The target is a polyketide cyclase from Actinomycetes, possibly a single domain of the full protein. Its binding site pairs a largely hydrophobic helical stretch with neighbouring strands, and the binder is a nanobody.

Target sequence: MTSLTLRASGRASTELAWRRYADTRLWSSWSPQIRRVELGAGTHELRPGLTGRVVGPVGVSIRFEVESVDESAMTWAWRVHAGPITMRLRHAVHAEPDGSSTTLTIDGPAAVAVLYSLLAQLALHRLVRP

Starting nanobody: DVQLVESGGGLVQPGGSLRLSCAASGFKNPPYIMSWFRQAPGKEREFIGAIFGGLWDWYYADSEKGRFTISRDNSKNTLYLQMNSLRPEDTAVYYCAALKIRIPSLMAVSLYWGQGTLVTVSS

Predicted complex (target, then binder):
Amino acid sequence: MTSLTLRASGRASTELAWRRYADTRLWSSWSPQIRRVELGAGTHELRPGLTGRVVGPVGVSIRFEVESVDESAMTWAWRVHAGPITMRLRHAVHAEPDGSSTTLTIDGPAAVAVLYSLLAQLALHRLVRP
Amino acid sequence: DVQLVESGGGLVQPGGSLRLSCAASGFKNPPYIMSWFRQAPGKEREFIGAIFGGLWDWYYADSEKGRFTISRDNSKNTLYLQMNSLRPEDTAVYYCAALKIRIPSLMAVSLYWGQGTLVTVSS
Repeated sequence: MTSLTLRASGRASTELAWRRYADTRLWSSWSPQIRRVELGAGTHELRPGLTGRVVGPVGVSIRFEVESVDESAMTWAWRVHAGPITMRLRHAVHAEPDGSSTTLTIDGPAAVAVLYSLLAQLALHRLVRP
Repeated sequence: DVQLVESGGGLVQPGGSLRLSCAASGFKNPPYIMSWFRQAPGKEREFIGAIFGGLWDWYYADSEKGRFTISRDNSKNTLYLQMNSLRPEDTAVYYCAALKIRIPSLMAVSLYWGQGTLVTVSS
């Protein structure tokens, strides 16, 4: 198990970047590995205890559960499950003079975390792009 | 015997440049993905960027865009990191990593790390 941190900066406002995280309907618009999100119940809005599936373009379905959301700090964390593999993902949005930045910390099996970081880094750049 | 050996680290003044090398040996075929990471004291290991063999080059180093460039010499099976405009906050141990995906399954991956090379940016 390892912990890796990714960071991206761009000209999107913190409000836009946070909205892209908080509204699950927007995930496919910035995350190239996500084709759609299927929710177990209710709302498309990110909240603790929200569960669902992320469906990718290669026919892979990833189950998830949201652990925490802090709207004022602009942080959230969730767990994702791909068969026997579990990863914990911790996100934050930060203000910058000309836009925003976001961080992602990946906790998981080392090889999977490194492989995922390639796609995740691209997605983070898109998240903070205006 | 699979080995990744970083070299090129050292002491450099702010504004200076360094070129790090990662020599890969013991692979029958080049690894599909090679990457650079760094770890500053007290911090988690940070992704710098990655490159696929000579057929498809891809890297992302957000905080270092415009300052760092990743390249690979296939004839020497060597990965490079060119670092320009170095700052004290670039002080870290720099690690080369190779990710080999075993056919036929993407879930059967092997990750190899080098020993690291220390870069110190200080007056």

All structures and binding effects here come from computed models of the complex, with nothing measured. Each mutant is compared with the parent, the best design so far, and mutations always belong to the nanobody.

## Ile33→Leu

Q: The starting nanobody has no reliably modelled position on the target, so its contacts are unknown. What does Ile33→Leu do in CDR1, the first binding loop?

A: It is predicted to be harmful. Moving the side chain's branch leaves the pose uncertain, with no contacts to explain the loss.

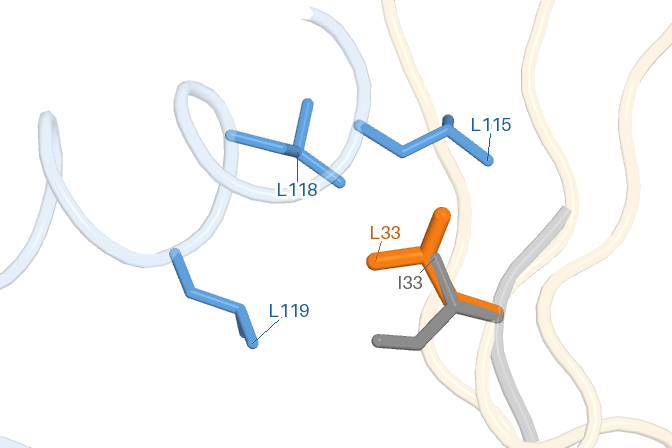
Ile33→Leu near target Leu115, Leu118 and Leu119, with the old side chain gray, the new one orange and target residues blue. Dashes in these pictures mark polar contacts in a single prediction; the text follows the consensus of the predictions, so the two can differ.

## Ala50→Gln

Q: Ala50 in CDR2 also has no known partners. How does the longer, polar side chain of Ala50→Gln fare?

A: The prediction is that it is harmful. The complex remains unsettled, so the cause is unclear.

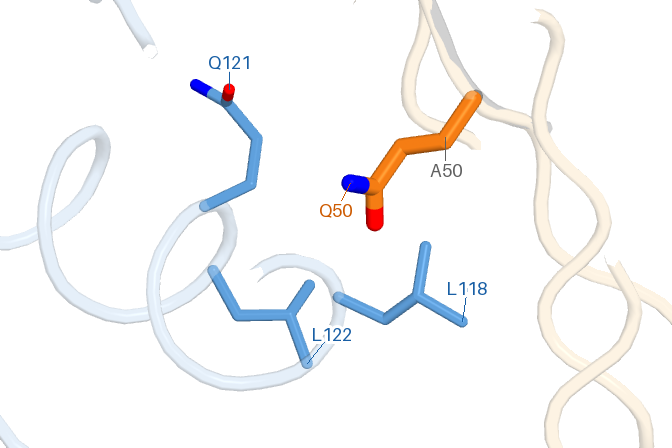
Ala50→Gln near target Leu118, Gln121 and Leu122.

## Trp58→Thr and Met107→Ile

Q: With contacts still unknown, what happens when Trp58→Thr removes a CDR2 aromatic and Met107→Ile adds branching in CDR3?

A: Together they are predicted to be harmful. No dependable pose appears, and neither mutation can be blamed alone.

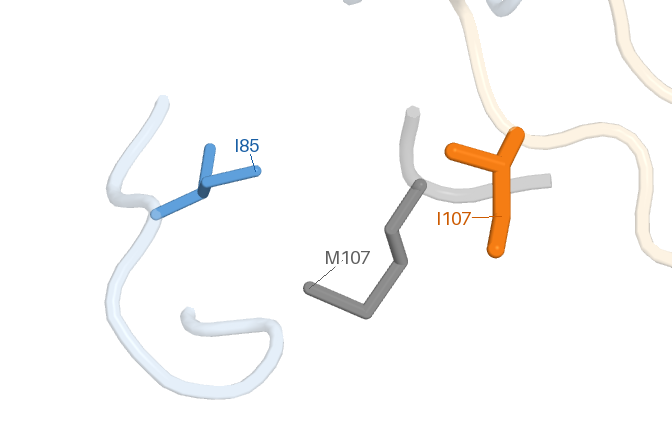
Met107→Ile near target Ile85.

## Ile33→Val and Leu111→Met

Q: Neither Ile33 nor CDR3's Leu111 has established contacts. What about shortening one with Ile33→Val and making the other more flexible with Leu111→Met?

A: This pair is also predicted to be harmful, and the model is too uncertain to say why.

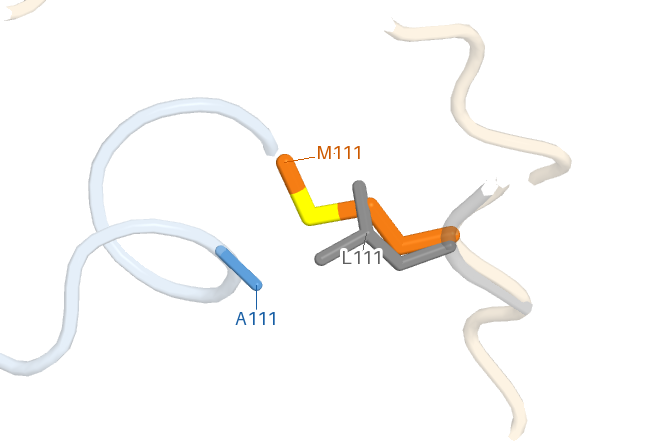
Leu111→Met near target Ala111.

## Leu99→Tyr

Q: Leu99→Tyr puts an aromatic ring and a hydroxyl at a CDR3 position whose partners are unknown. What follows?

A: Tyrosine is predicted to be harmful. The nanobody still lacks a trustworthy placement, and the starting design remains the parent.

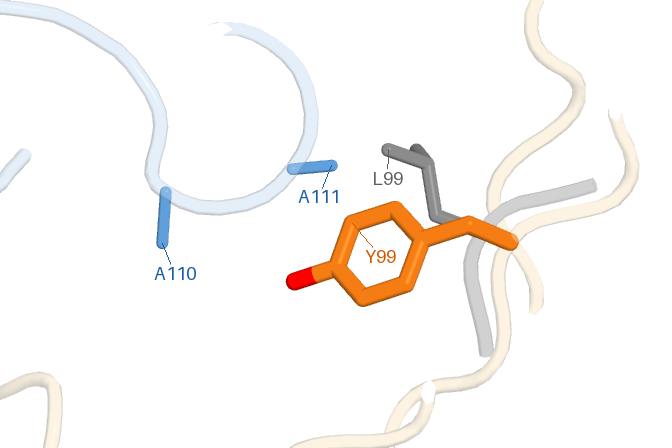
Leu99→Tyr near target Ala110 and Ala111.

## Tyr59→Ser and Val109→Leu

Q: Tyr59→Ser trims a CDR2 side chain, while Val109→Leu lengthens one in CDR3. Neither old residue has assignable contacts. How does the pair do?

A: It is predicted to be very helpful, and this mutant becomes the parent. A credible pose emerges, with Leu109 against target Ala111, Val112 and Leu115, while Ser59 makes no consistent contact. Leucine's extra reach probably fills this hydrophobic patch, although the two mutations' effects are not separated here.

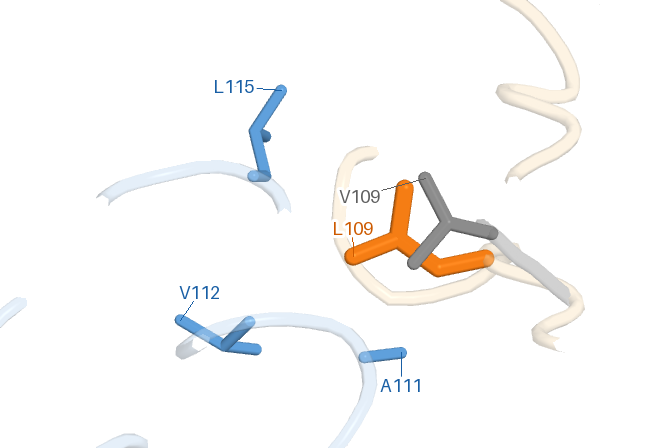
Val109→Leu with target Ala111, Val112 and Leu115.

## Leu99→Ile

Q: In this parent, Leu99 rests against target Ala111 and Leu115. What does the isomer swap Leu99→Ile do?

A: The swap is predicted to be harmful. Ile99 keeps target Leu115 but trades Ala111 for Val114. Elsewhere, nanobody Leu109 loses target Val112, while nanobody Tyr60 gains packing and a hydrogen bond with target His125. Branching nearer the backbone may disturb CDR3's fit by more than those gains repay.

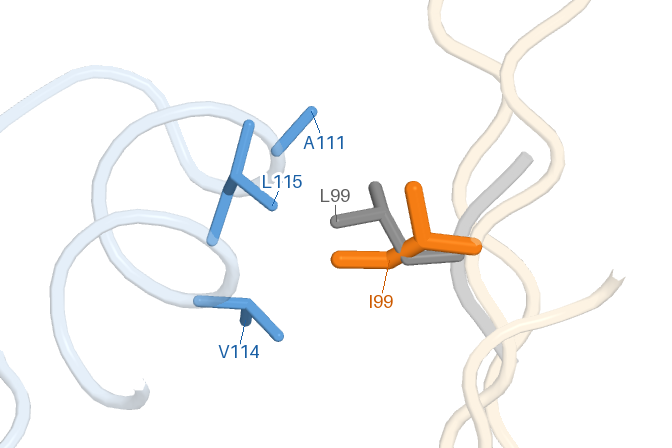
Leu99→Ile with target Ala111, Val114 and Leu115.

## Ile33→Val and Trp58→Thr

Q: Ile33 lies against target Leu118, which Trp58 only grazes. What if both shrink, through Ile33→Val and Trp58→Thr?

A: The combination is predicted to be very harmful, and the pose becomes unreliable. Losing hydrophobic cover around target Leu118 is a plausible cause, though each mutation's share is unknown.

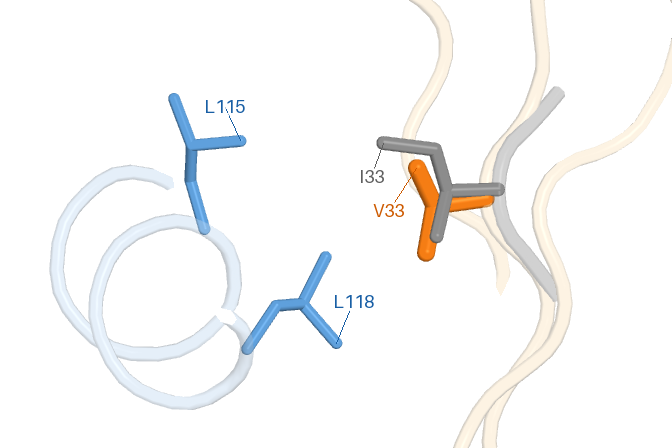
Ile33→Val with target Leu115 and Leu118.

## Ile33→Pro

Q: Ile33→Pro replaces that same contact with target Leu118, this time leaving Trp58 intact. How does proline fare?

A: Proline is predicted to be helpful and is carried into the new parent. Pro33 only brushes target Leu118, but nanobody Phe52 now packs against it. The compact ring may shape CDR1 or make room for Phe52 in a way that leucine and valine do not.

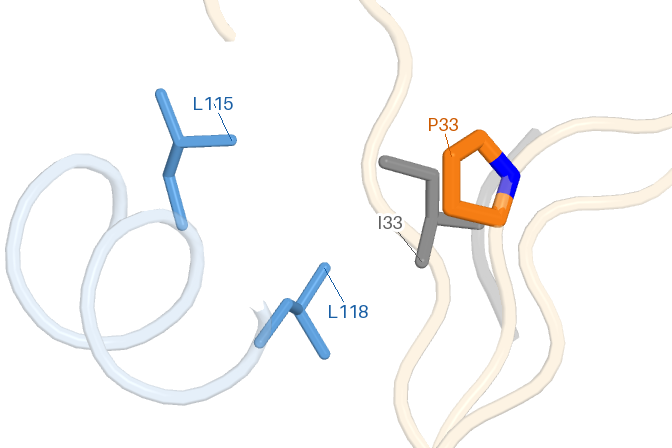
Ile33→Pro with target Leu115 and Leu118.

## Leu106→Pro

Q: Leu106 in CDR3 touches target Ile85 on a strand and Val112 on the helix. What is the effect of Leu106→Pro?

A: Here proline is predicted to be harmful. Pro106 has no lasting contact with the target, probably because it is too short to bridge the two residues. It may also constrain the loop awkwardly.

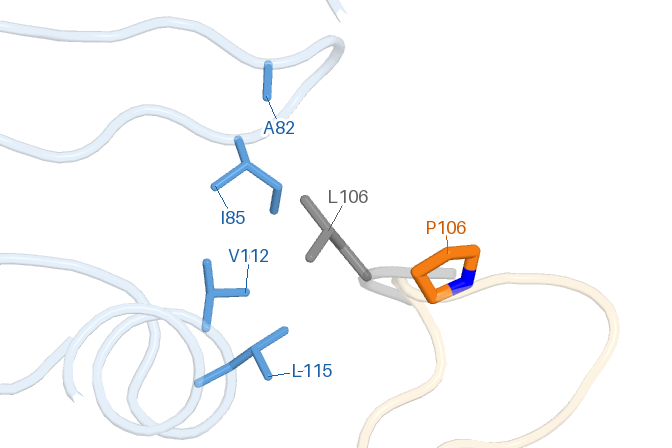
Leu106→Pro with target Ala82, Ile85, Val112 and Leu115.

## Phe52→Met

Q: Phe52 in CDR2 sits against target Leu118. What happens when Phe52→Met exchanges its ring for a flexible chain?

A: The exchange is predicted to be harmless but no real gain, so the parent keeps Phe52. Met52 still meets target Leu118, although nanobody Ala50 loses its contact there. Hydrophobic bulk seems to matter more than aromaticity at this position.

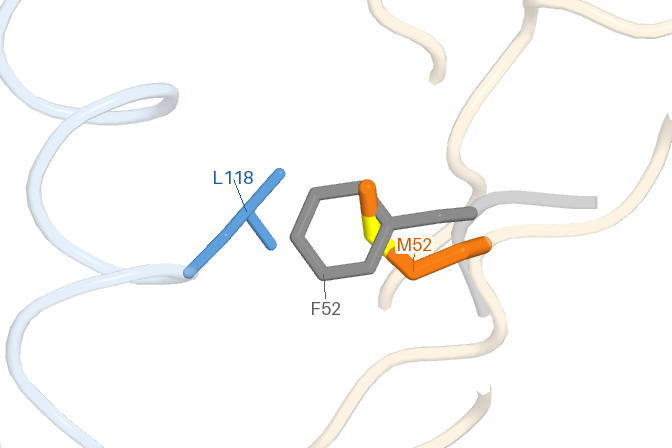
Phe52→Met with target Leu118.

## Leu99→Ile and Leu109→Val

Q: Leu99 and Leu109 share target Ala111 and Leu115, and Leu109 also reaches target Val112. What do Leu99→Ile and Leu109→Val do together?

A: They are predicted to be strongly harmful. Ile99 again touches target Val114 and Leu115, while Val109 holds no stable contact. Nanobody Phe47 also loses target Ser117, and nanobody Ala50 loses target Leu118. Ile99 alone costs less, albeit in an earlier parent, which suggests that leucine's length at position 109 matters.

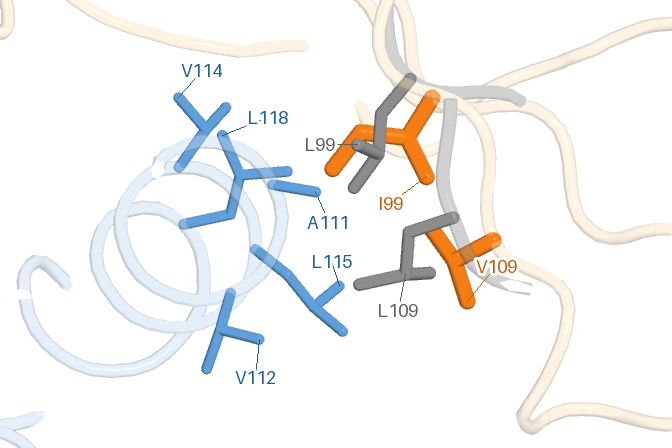
Leu99→Ile and Leu109→Val with target Ala111, Val112, Val114, Leu115 and Leu118.

## Leu99→Phe

Q: Leu99→Phe offers a larger hydrophobic group where leucine meets target Ala111 and Leu115. How does it compare?

A: Phenylalanine is predicted to be very harmful. The model can no longer place the nanobody with confidence, perhaps because the rigid ring is too bulky to fit against the helix.

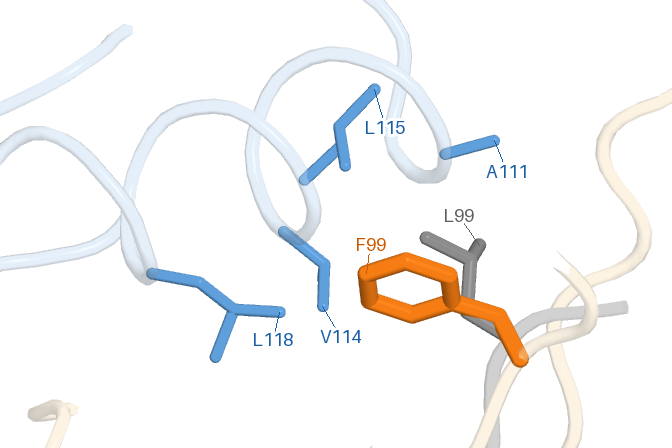
Leu99→Phe with target Ala111, Val114, Leu115 and Leu118.

## Leu99→Tyr in the current parent

Q: Now that Leu99 has defined partners in target Ala111 and Leu115, what does Leu99→Tyr do?

A: Again it is predicted to be harmful, this time severely, and no reliable pose survives. Crowding is a likelier cause than the hydroxyl, since phenylalanine fares similarly. Together with isoleucine, these results suggest that both size and shape count here.

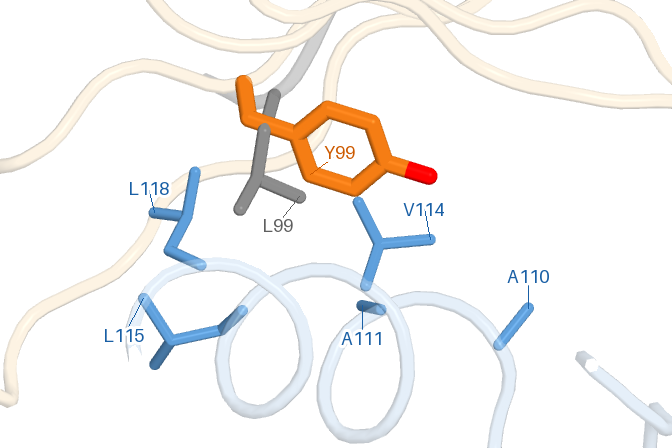
Leu99→Tyr with target Ala110, Ala111, Val114, Leu115 and Leu118.

## Leu111→Phe

Q: Nanobody Leu111 nestles among target Ala110, Ala111 and Val114. What comes of Leu111→Phe?

A: The mutation is predicted to be highly harmful, leaving the pose uncertain. These small target side chains probably bring the helix close to the nanobody, with little room for a ring.

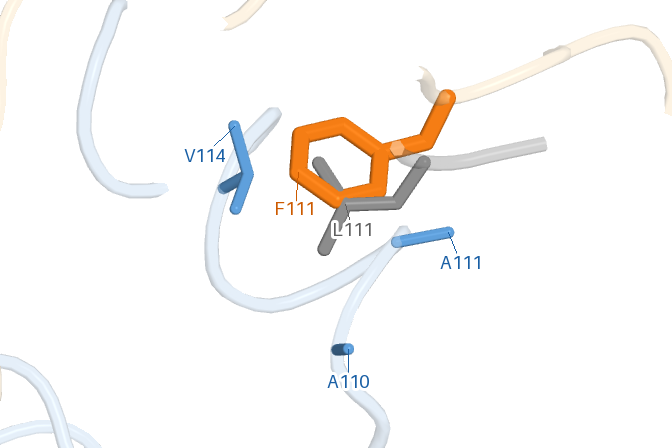
Leu111→Phe with target Ala110, Ala111 and Val114.

## The best design

The best design carries Ile33→Pro, Tyr59→Ser and Val109→Leu. It is predicted to be far better than the start, with moderate confidence in its modelled interface.

Final nanobody: DVQLVESGGGLVQPGGSLRLSCAASGFKNPPYPMSWFRQAPGKEREFIGAIFGGLWDWSYADSEKGRFTISRDNSKNTLYLQMNSLRPEDTAVYYCAALKIRIPSLMALSLYWGQGTLVTVSS

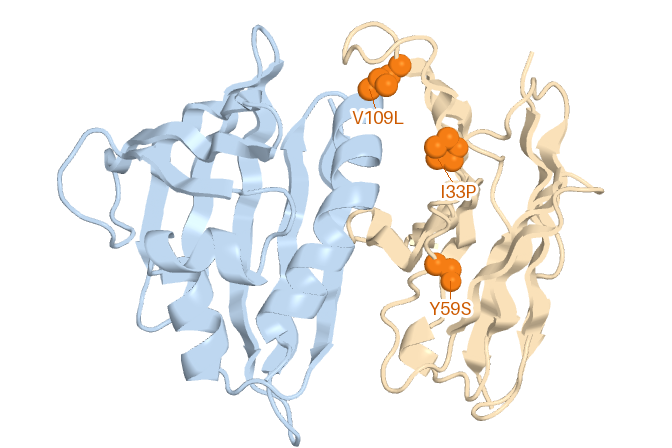
The final complex, with the target pale blue, the nanobody pale orange and side chains that differ from the start as orange spheres.

## What this target wants

The predictions favor close hydrophobic packing along the target helix. In CDR3, leucines at 99, 106, 109 and 111 together cover target Ala110, Ala111, Val112, Val114 and Leu115, plus nearby Ile85. In CDR2, Ala50 and Phe52 meet target Leu118, and Trp58 meets target Leu122. Methionine serves about equally at 52, and proline is preferred at 33 despite little direct contact.

The nanobody framework extends this surface, though no mutant tests it. Its aromatic Phe37, Phe47, Tyr60 and Trp113 all lie against the helix. At the strands, nanobody Glu44 forms a salt bridge with target Arg90, and nanobody Arg45 and Phe47 make backbone hydrogen bonds with target Thr5.

The predictions disfavor aromatic rings at nanobody positions 99 and 111, isoleucine at 99 and proline at 106. Less directly, they argue against valine at 109, glutamine at 50, and valine at 33 combined with threonine at 58. Where CDR3 meets the helix, they consistently favor leucine's reach and shape.